# Tuning a nanobody against all-trans retinoic acid-induced differentiation factor

The starting design was a 119-residue nanobody that met its target, all-trans retinoic acid-induced differentiation factor, with all three CDR loops and part of its framework.

Target sequence: MCKTTRTDLSFIFFLLIFLYSWFPVTQGSVQKVCSQCGGGLRNSSAVGELCKFNSSFVLEGRCCLQRHGEQELIVGLDLWNCSLTQVDEYLDQAFTAVIIDLSDNPVTNMSESAFQGFISLQYLALPRLLECPGGNRSWEHVDIFKSERICKGQKDACNATGDMSWLCPENSLCQPDGPGMFQCACASSYYGYKCLKEGAFPMLEFFGILGPLTVLTSALLWLSQRRKAKSS

Starting nanobody: EVQLQESGGGLVQAGGSLRLSCAASGRTSGILIMGWFRQAPGKEREFVAEIYKALGITYYADSVKGRFTISRDNAKNTVYLQMNSLKPEDTAVYYCAALYAGSTVETYWGQGTQVTVSS

Co-folded model of the target and the binder:
Amino acid sequence: MCKTTRTDLSFIFFLLIFLYSWFPVTQGSVQKVCSQCGGGLRNSSAVGELCKFNSSFVLEGRCCLQRHGEQELIVGLDLWNCSLTQVDEYLDQAFTAVIIDLSDNPVTNMSESAFQGFISLQYLALPRLLECPGGNRSWEHVDIFKSERICKGQKDACNATGDMSWLCPENSLCQPDGPGMFQCACASSYYGYKCLKEGAFPMLEFFGILGPLTVLTSALLWLSQRRKAKSS
Amino acid sequence: EVQLQESGGGLVQAGGSLRLSCAASGRTSGILIMGWFRQAPGKEREFVAEIYKALGITYYADSVKGRFTISRDNAKNTVYLQMNSLKPEDTAVYYCAALYAGSTVETYWGQGTQVTVSS
Repeated sequence: MCKTTRTDLSFIFFLLIFLYSWFPVTQGSVQKVCSQCGGGLRNSSAVGELCKFNSSFVLEGRCCLQRHGEQELIVGLDLWNCSLTQVDEYLDQAFTAVIIDLSDNPVTNMSESAFQGFISLQYLALPRLLECPGGNRSWEHVDIFKSERICKGQKDACNATGDMSWLCPENSLCQPDGPGMFQCACASSYYGYKCLKEGAFPMLEFFGILGPLTVLTSALLWLSQRRKAKSS
Repeated sequence: EVQLQESGGGLVQAGGSLRLSCAASGRTSGILIMGWFRQAPGKEREFVAEIYKALGITYYADSVKGRFTISRDNAKNTVYLQMNSLKPEDTAVYYCAALYAGSTVETYWGQGTQVTVSS
């Protein structure tokens, strides 16, 4: 066993530097969607009002955040007047948001899947030219103002009286997946392709009965044919 | 334009339970979040619990987590606060609040209901 030496101290110091460098890299994930736009929030912004509602919410840049222990959830995202020309790829970082403001941006089109997974979204402000994701029918109210469209009250696509839940395969349950979107998940005790697999199939019972019955039936038919042949 | 009416407050012994109700009326379709706040004498109003109207996501203050449960009945536009294992420090006026989205986003408050927990 080596005694403490100057090389031992250098090794320990190098390990501490290495560990320190590693920690910033592993924890260096910044929610870029919150800091990608300069400037501050406007007075009486929807996200600002959301962030005042609950004292546990913290406003950081363009985001209203809720911290649960080590987790940090975006509950509001304000990208008002950010000169966006397209829906940013970082938008998916805000899938937990209740309020998103994208108004006063030069965005002219938007992917239908841009809000996939945004099941908590209840207030979405868009440039007037953009339609609400999932169509107007996916929202309780759609208001059009001078330069913006506001989509309010996202409907649960699975709970529509139009029977969207009917689109899921047998033994599966409909789950909402954002405005006008849903996904199917296997019901409990089912798994696999189309949710067809359940526990153990009683193979021994099924084939243990069918096999002997087939043999008996075949034997009876064979004996029956022999009787017909003799009597003829 | 949203009106909130609380009910269910009263006097209860420590360790007991109480259920508060808050009925919303008026233009309730614009309500995003409903919640409960409380204000003890000489203290600032503090957050207790909230529930999002759609999908029922809930949040609680640390001081009440595990003891209080917020729930909703969207058909009646009513939220409930079930308060269990009550402590004397839970004594306060409890206010219902609603975050409403119209042309602007704003908060509406109820009148409050007194909850008193005796030791």

Numbering runs sequentially along each chain, with no antibody scheme. Binder residues I33, F37, E50, A97, L99 and T107 gathered around F53 on a target helix. CDR2 lay against target Q66, V98, I119 and S120, while CDR3 reached target A46, E49, Y123 and K152.

Every structure and binding outcome here was computed, not measured. Each step made substitutions in the template, meaning the best design so far.

## Step 1: E50->V and G102->Y

In CDR2, E50 rested on target F53 and hydrogen-bonded to target N54, while G102 in CDR3 grazed target K152. With both substitutions in the sequence, predicted affinity was lower, and the template stayed.

Y102 made a backbone hydrogen bond to target K152, and binder K53 gained a salt bridge to target E140. But V50 lost target N54 and hardly reached F53. Valine is short and its side chain cannot hydrogen-bond, a loss that may have outweighed the gains.

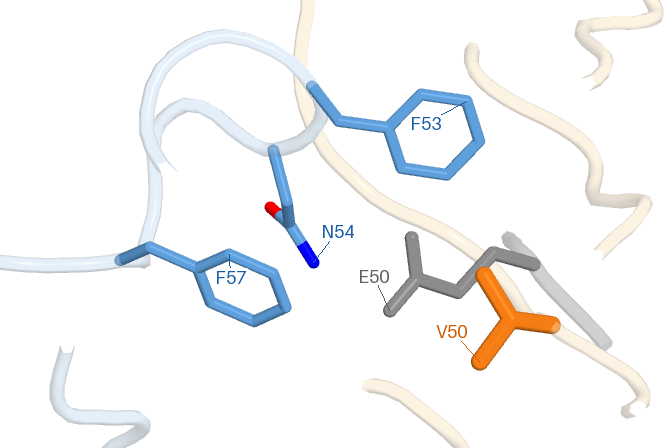
E50->V beside target F53, N54 and F57, with the old side chain gray, the new one orange and target residues blue. Dashes in these pictures mark polar contacts in a single prediction; the description keeps to bonds found in a majority of the models.

## Step 2: S29->R and L99->T

S29 in CDR1 brushed target H141, and L99 in CDR3 lay against target L50 and F53. Once these changes were made, the binder was predicted to grip far more loosely than the template, and both were dropped.

R29 only skimmed target E140. T99 kept target F53 but lost L50, suggesting that a small polar side chain covered this hydrophobic helix face less well than leucine.

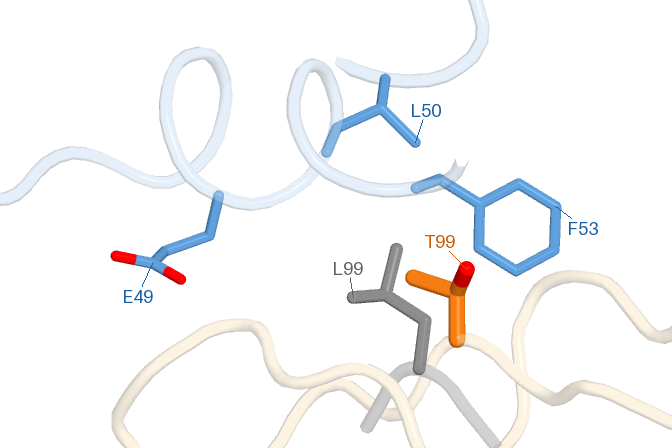
L99->T beside target E49, L50 and F53.

## Step 3: A97->Y and V105->Y

Within CDR3, A97 touched target F53, and V105 sat among target A46, E49 and Y123. Following the substitutions, the complex showed severely impaired binding in the prediction, so neither was kept.

The variant could not be placed reliably on the target, leaving no new contacts to read. One or both tyrosine rings may have been too large for the space available.

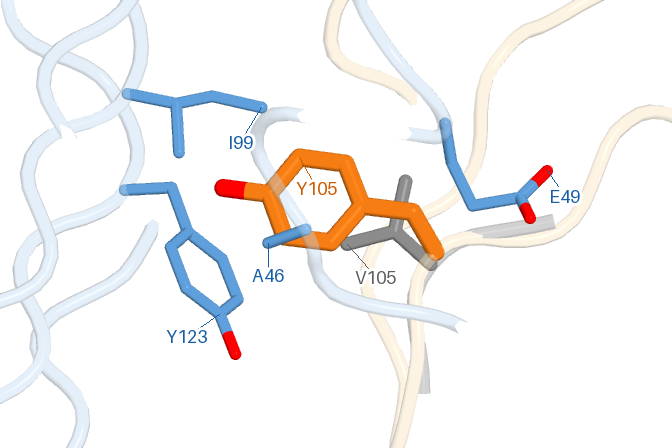
V105->Y laid onto the earlier design's pose, with target A46, E49, I99 and Y123.

## Step 4: K53->R and G56->D

In CDR2, K53 barely reached target E140, and G56 had no consistent partner. The computed effect on binding was about neutral, and the template stood.

R53 formed a salt bridge with target E140, while D56 found no steady contact. Salt bridges near solvent often yield little because both charges must shed water, which could apply here.

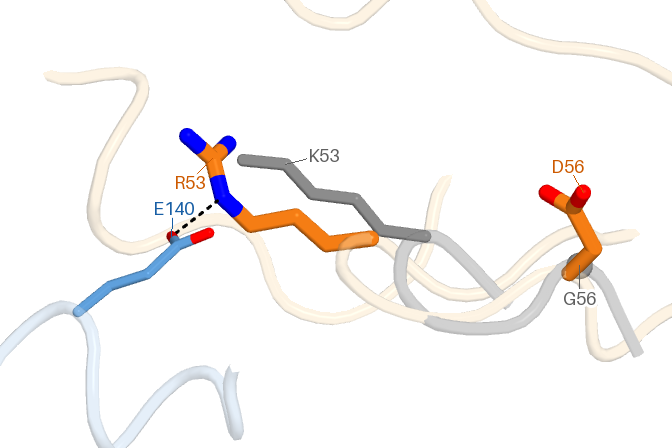
K53->R and G56->D with target E140.

## Step 5: G30->L and I57->P

G30 in CDR1 made no lasting contact, and I57 in CDR2 leaned on target S120. Compared with the template, the variant was predicted to bind better, and it became the new template.

L30 settled against target H141, while P57 only grazed target S120. Binder L55 also reached target P176, and the backbone of binder G102 hydrogen-bonded to target K152. Leucine adds packing surface and proline restricts the backbone, so either may have helped seat the loops.

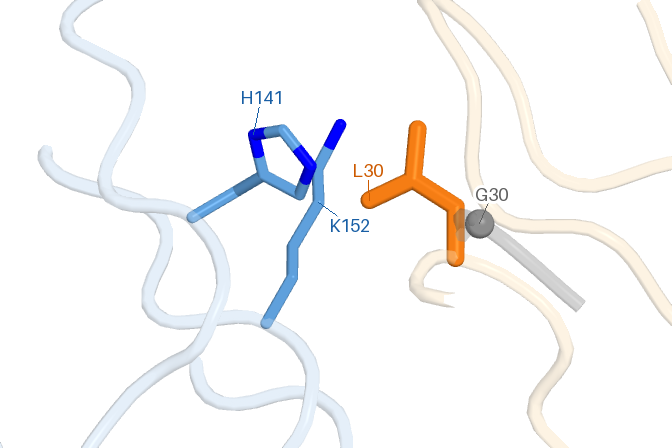
G30->L beside target H141 and K152.

## Step 6: R27->I and V105->R

R27 in CDR1 lightly touched target H141, and V105 still met target A46, E49 and Y123. The pair appeared strongly detrimental to modelled binding and was discarded.

I27 had no stable partner. R105 hydrogen-bonded to target Y123 and lay along target S44, S45 and A46, close to the like charge of target R42. Binder A101 and G102 lost contacts with target K152, and binder S29 lost a hydrogen bond to target H141. Arginine's length, perhaps with charge repulsion, plausibly disturbed CDR3.

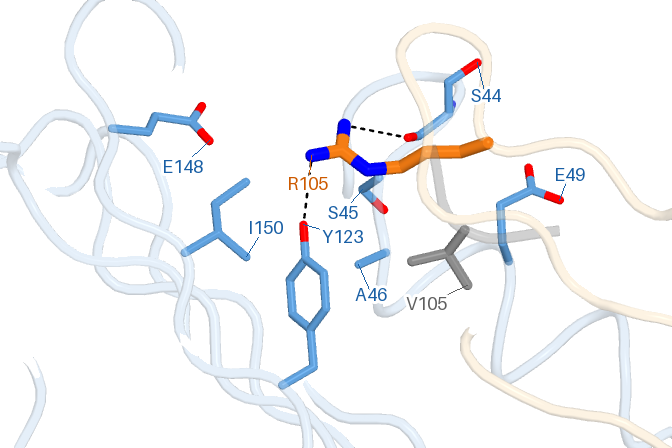
V105->R among target residues including S44, S45, A46, E49 and Y123.

## Step 7: M34->T and L55->G

M34 in CDR1 skimmed target F53, while L55 in CDR2 rested on target D156 and P176. With these two in the sequence, predicted affinity was higher, and both joined the template.

T34 had no steady contact, and G55 just brushed target S120. The gains lay elsewhere: binder Y52 hydrogen-bonded to target Q66, and binder F37 and Y59 met target N54 and S56, respectively. Some contacts with target H141 and K152 disappeared. Removing bulk may have let CDR2 settle differently, though neither substitution was tested alone.

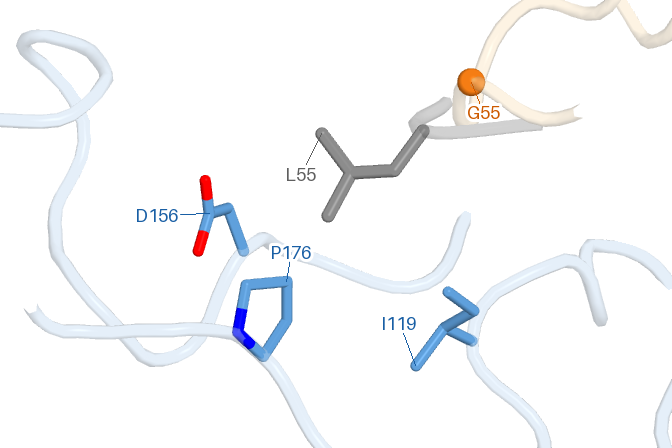
L55->G beside target I119, D156 and P176.

## Step 8: Y59->T and T107->D

Y59 in CDR2 lay across target S56 and Q66, and T107 in CDR3 touched target F53. Once both were replaced, the binder was expected to hold on about as tightly as the template, which was retained.

T59 hydrogen-bonded to target Q66, and D107 still touched target F53. The new polar bond may have offset the lost aromatic packing.

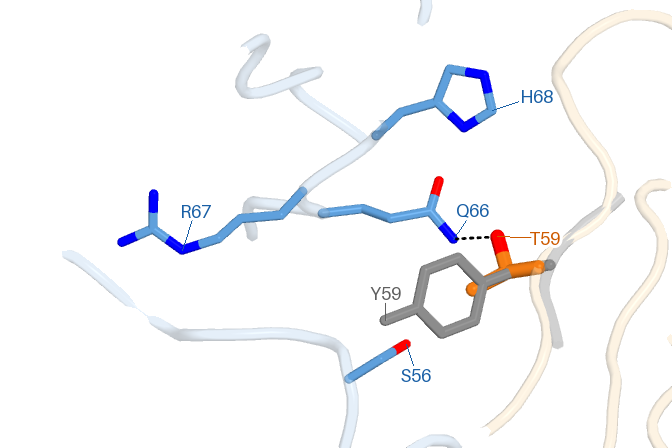
Y59->T beside target S56, Q66, R67 and H68.

## Step 9: Y52->R and V105->A

Y52 in CDR2 hydrogen-bonded to target Q66 and pressed on target V98, while V105 occupied its niche by target A46, E49 and Y123. Following the swaps, the modelled complex showed essentially unchanged binding, and neither was carried forward.

R52 reproduced both of tyrosine's contacts. A105 kept only target A46, but binder A101, S103 and T104 picked up contacts with target K152, Y123 and A46, respectively. CDR3 seemed able to compensate for a smaller residue here.

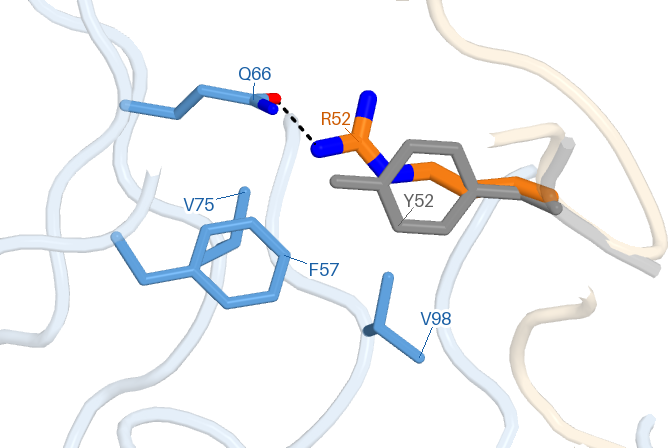
Y52->R beside target F57, Q66, V75 and V98.

## Step 10: A54->I and G55->I

These CDR2 neighbors made only glancing contacts, A54 with target I119, S120 and Q122, and G55 with target S120. The predicted effect on binding was unfavorable, leaving the template in place.

I54 met target E140, G153 and Q154. I55 touched target I119 and D156 and made a backbone hydrogen bond to target Q122. CDR1 changed partners too, with L32 moving from target I99 to Y123. The added bulk may have shifted the binder into a poorer fit despite the new contacts.

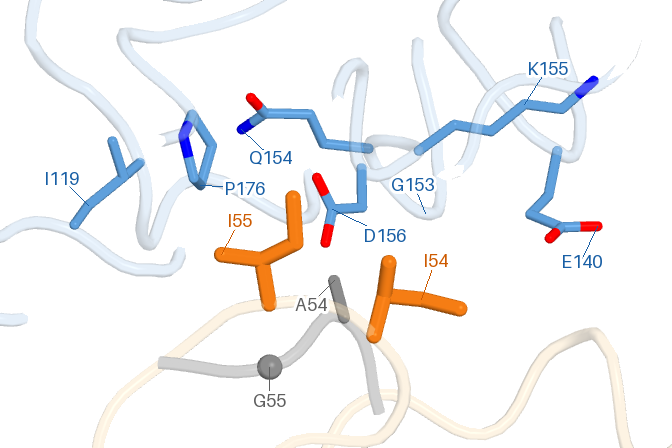
A54->I and G55->I, with the old binder laid onto the new pose, near target I119, E140, G153, Q154 and D156.

## Step 11: I33->V and A97->L

I33 in CDR1 and A97 in CDR3 both bordered target F53. Set against the template, this variant came out worse in predicted binding and was not kept.

V33 and L97 still touched that ring, but framework F37 lost target F53 and N54, even as binder E50 gained packing on N54. Leucine may have crowded F37 out, consistent with the earlier tyrosine at 97, although shortening I33 could also have mattered.

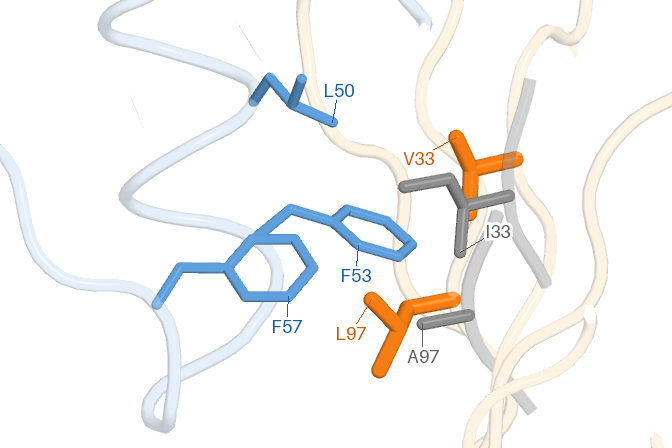
I33->V and A97->L beside target L50, F53 and F57.

## Step 12: T34->M and P57->I

Both substitutions restored starting residues. In the template, T34 had no regular partner and P57 sat against target H68. The reversal appeared detrimental to computed binding, so T34 and P57 remained.

M34 made no steady contact, and I57 merely grazed target S120. Binder Y52 lost its hydrogen bond to target Q66, and binder Y59 lost target S56. Proline may have held CDR2 in a shape supporting these contacts, or position 34 may have acted indirectly.

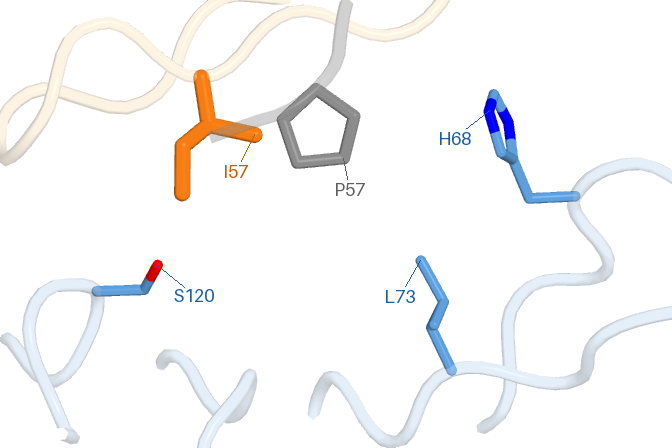
P57->I beside target H68, L73 and S120.

## Step 13: T58->E and V105->K

T58 in CDR2 brushed target H68, and V105 nestled against target A46, E49 and Y123. With both replacements present, predicted affinity was much lower, and the template was unchanged.

E58 still brushed target H68, while K105 kept valine's partners and added a hydrogen bond to target Y123. These contacts do not explain the drop, though it echoed the other variants with a large residue at 105.

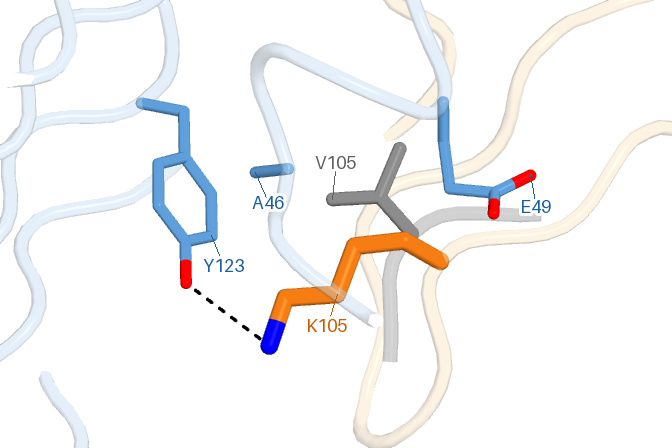
V105->K beside target A46, E49 and Y123.

## Step 14: L30->W and A54->L

In this template, L30 rested on target K152, and A54 skimmed target I119, S120 and Q122. Once the substitutions were made, the binder's predicted grip was looser, and they were set aside.

W30 lay against target H141 instead, and L54 reached target Q154. As in step 10, a larger residue at 54 may have hindered the seating of CDR2, but tryptophan could share responsibility.

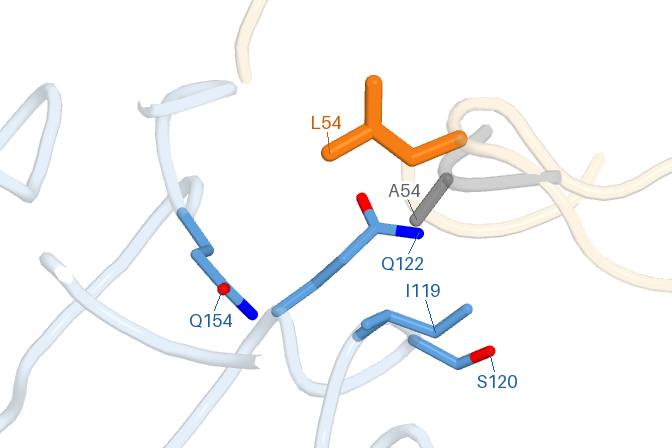
A54->L beside target I119, S120, Q122 and Q154.

## Step 15: G55->L and S103->P

G55 lightly contacted target S120, as S103 in CDR3 did target K152. Following these changes, the modelled complex showed impaired binding, and the template held.

L55 returned to target P176, binder L30 regained target H141, and P103 had no lasting contact. The result fit a preference for glycine at 55, although proline might also have strained CDR3.

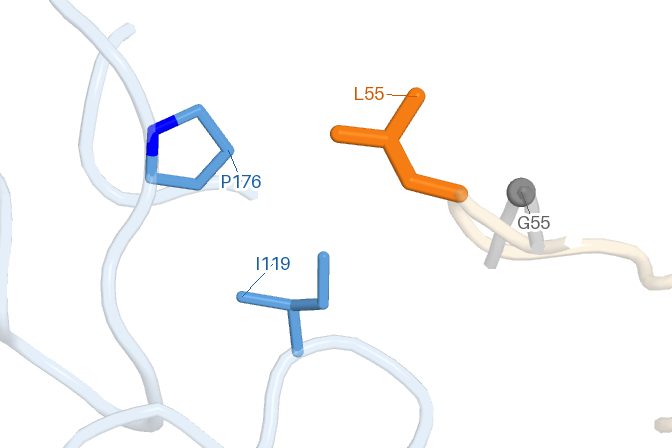
G55->L beside target I119 and P176.

## The resulting design

The best design was the template from step 7, carrying G30->L, M34->T, L55->G and I57->P. It was predicted to bind far better than the start, with a confidently modelled interface.

Final nanobody: EVQLQESGGGLVQAGGSLRLSCAASGRTSLILITGWFRQAPGKEREFVAEIYKAGGPTYYADSVKGRFTISRDNAKNTVYLQMNSLKPEDTAVYYCAALYAGSTVETYWGQGTQVTVSS

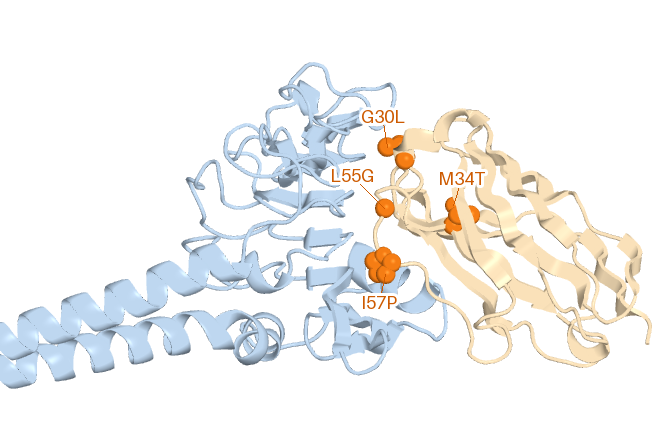
The whole final complex, with the target pale blue, the binder pale orange and side chains that differ from the start as orange spheres.

## What this target wants from a binder

The predictions favored a largely hydrophobic cradle around target F53, built from binder I33, F37, A97, L99 and T107, with L99 also covering target L50. Beside it, they favored hydrogen-bonding side chains: binder E50 for target N54 and Q66, and tyrosine or arginine at 52 for target Q66. The backbone of binder A101 and G102 held target K152.

Because substitutions came in pairs, preferences at single positions remain inferences. The favored CDR2 was compact, with A54, G55 and P57, accompanied by L30 and T34 in CDR1. Binder position 105, facing target A46, E49 and Y123, suited valine and tolerated alanine.

The predictions argued against large side chains at binder position 105 above all, and against added bulk at 54, 55 or 97, a small polar residue at 99, or the loss of hydrogen bonding at 50.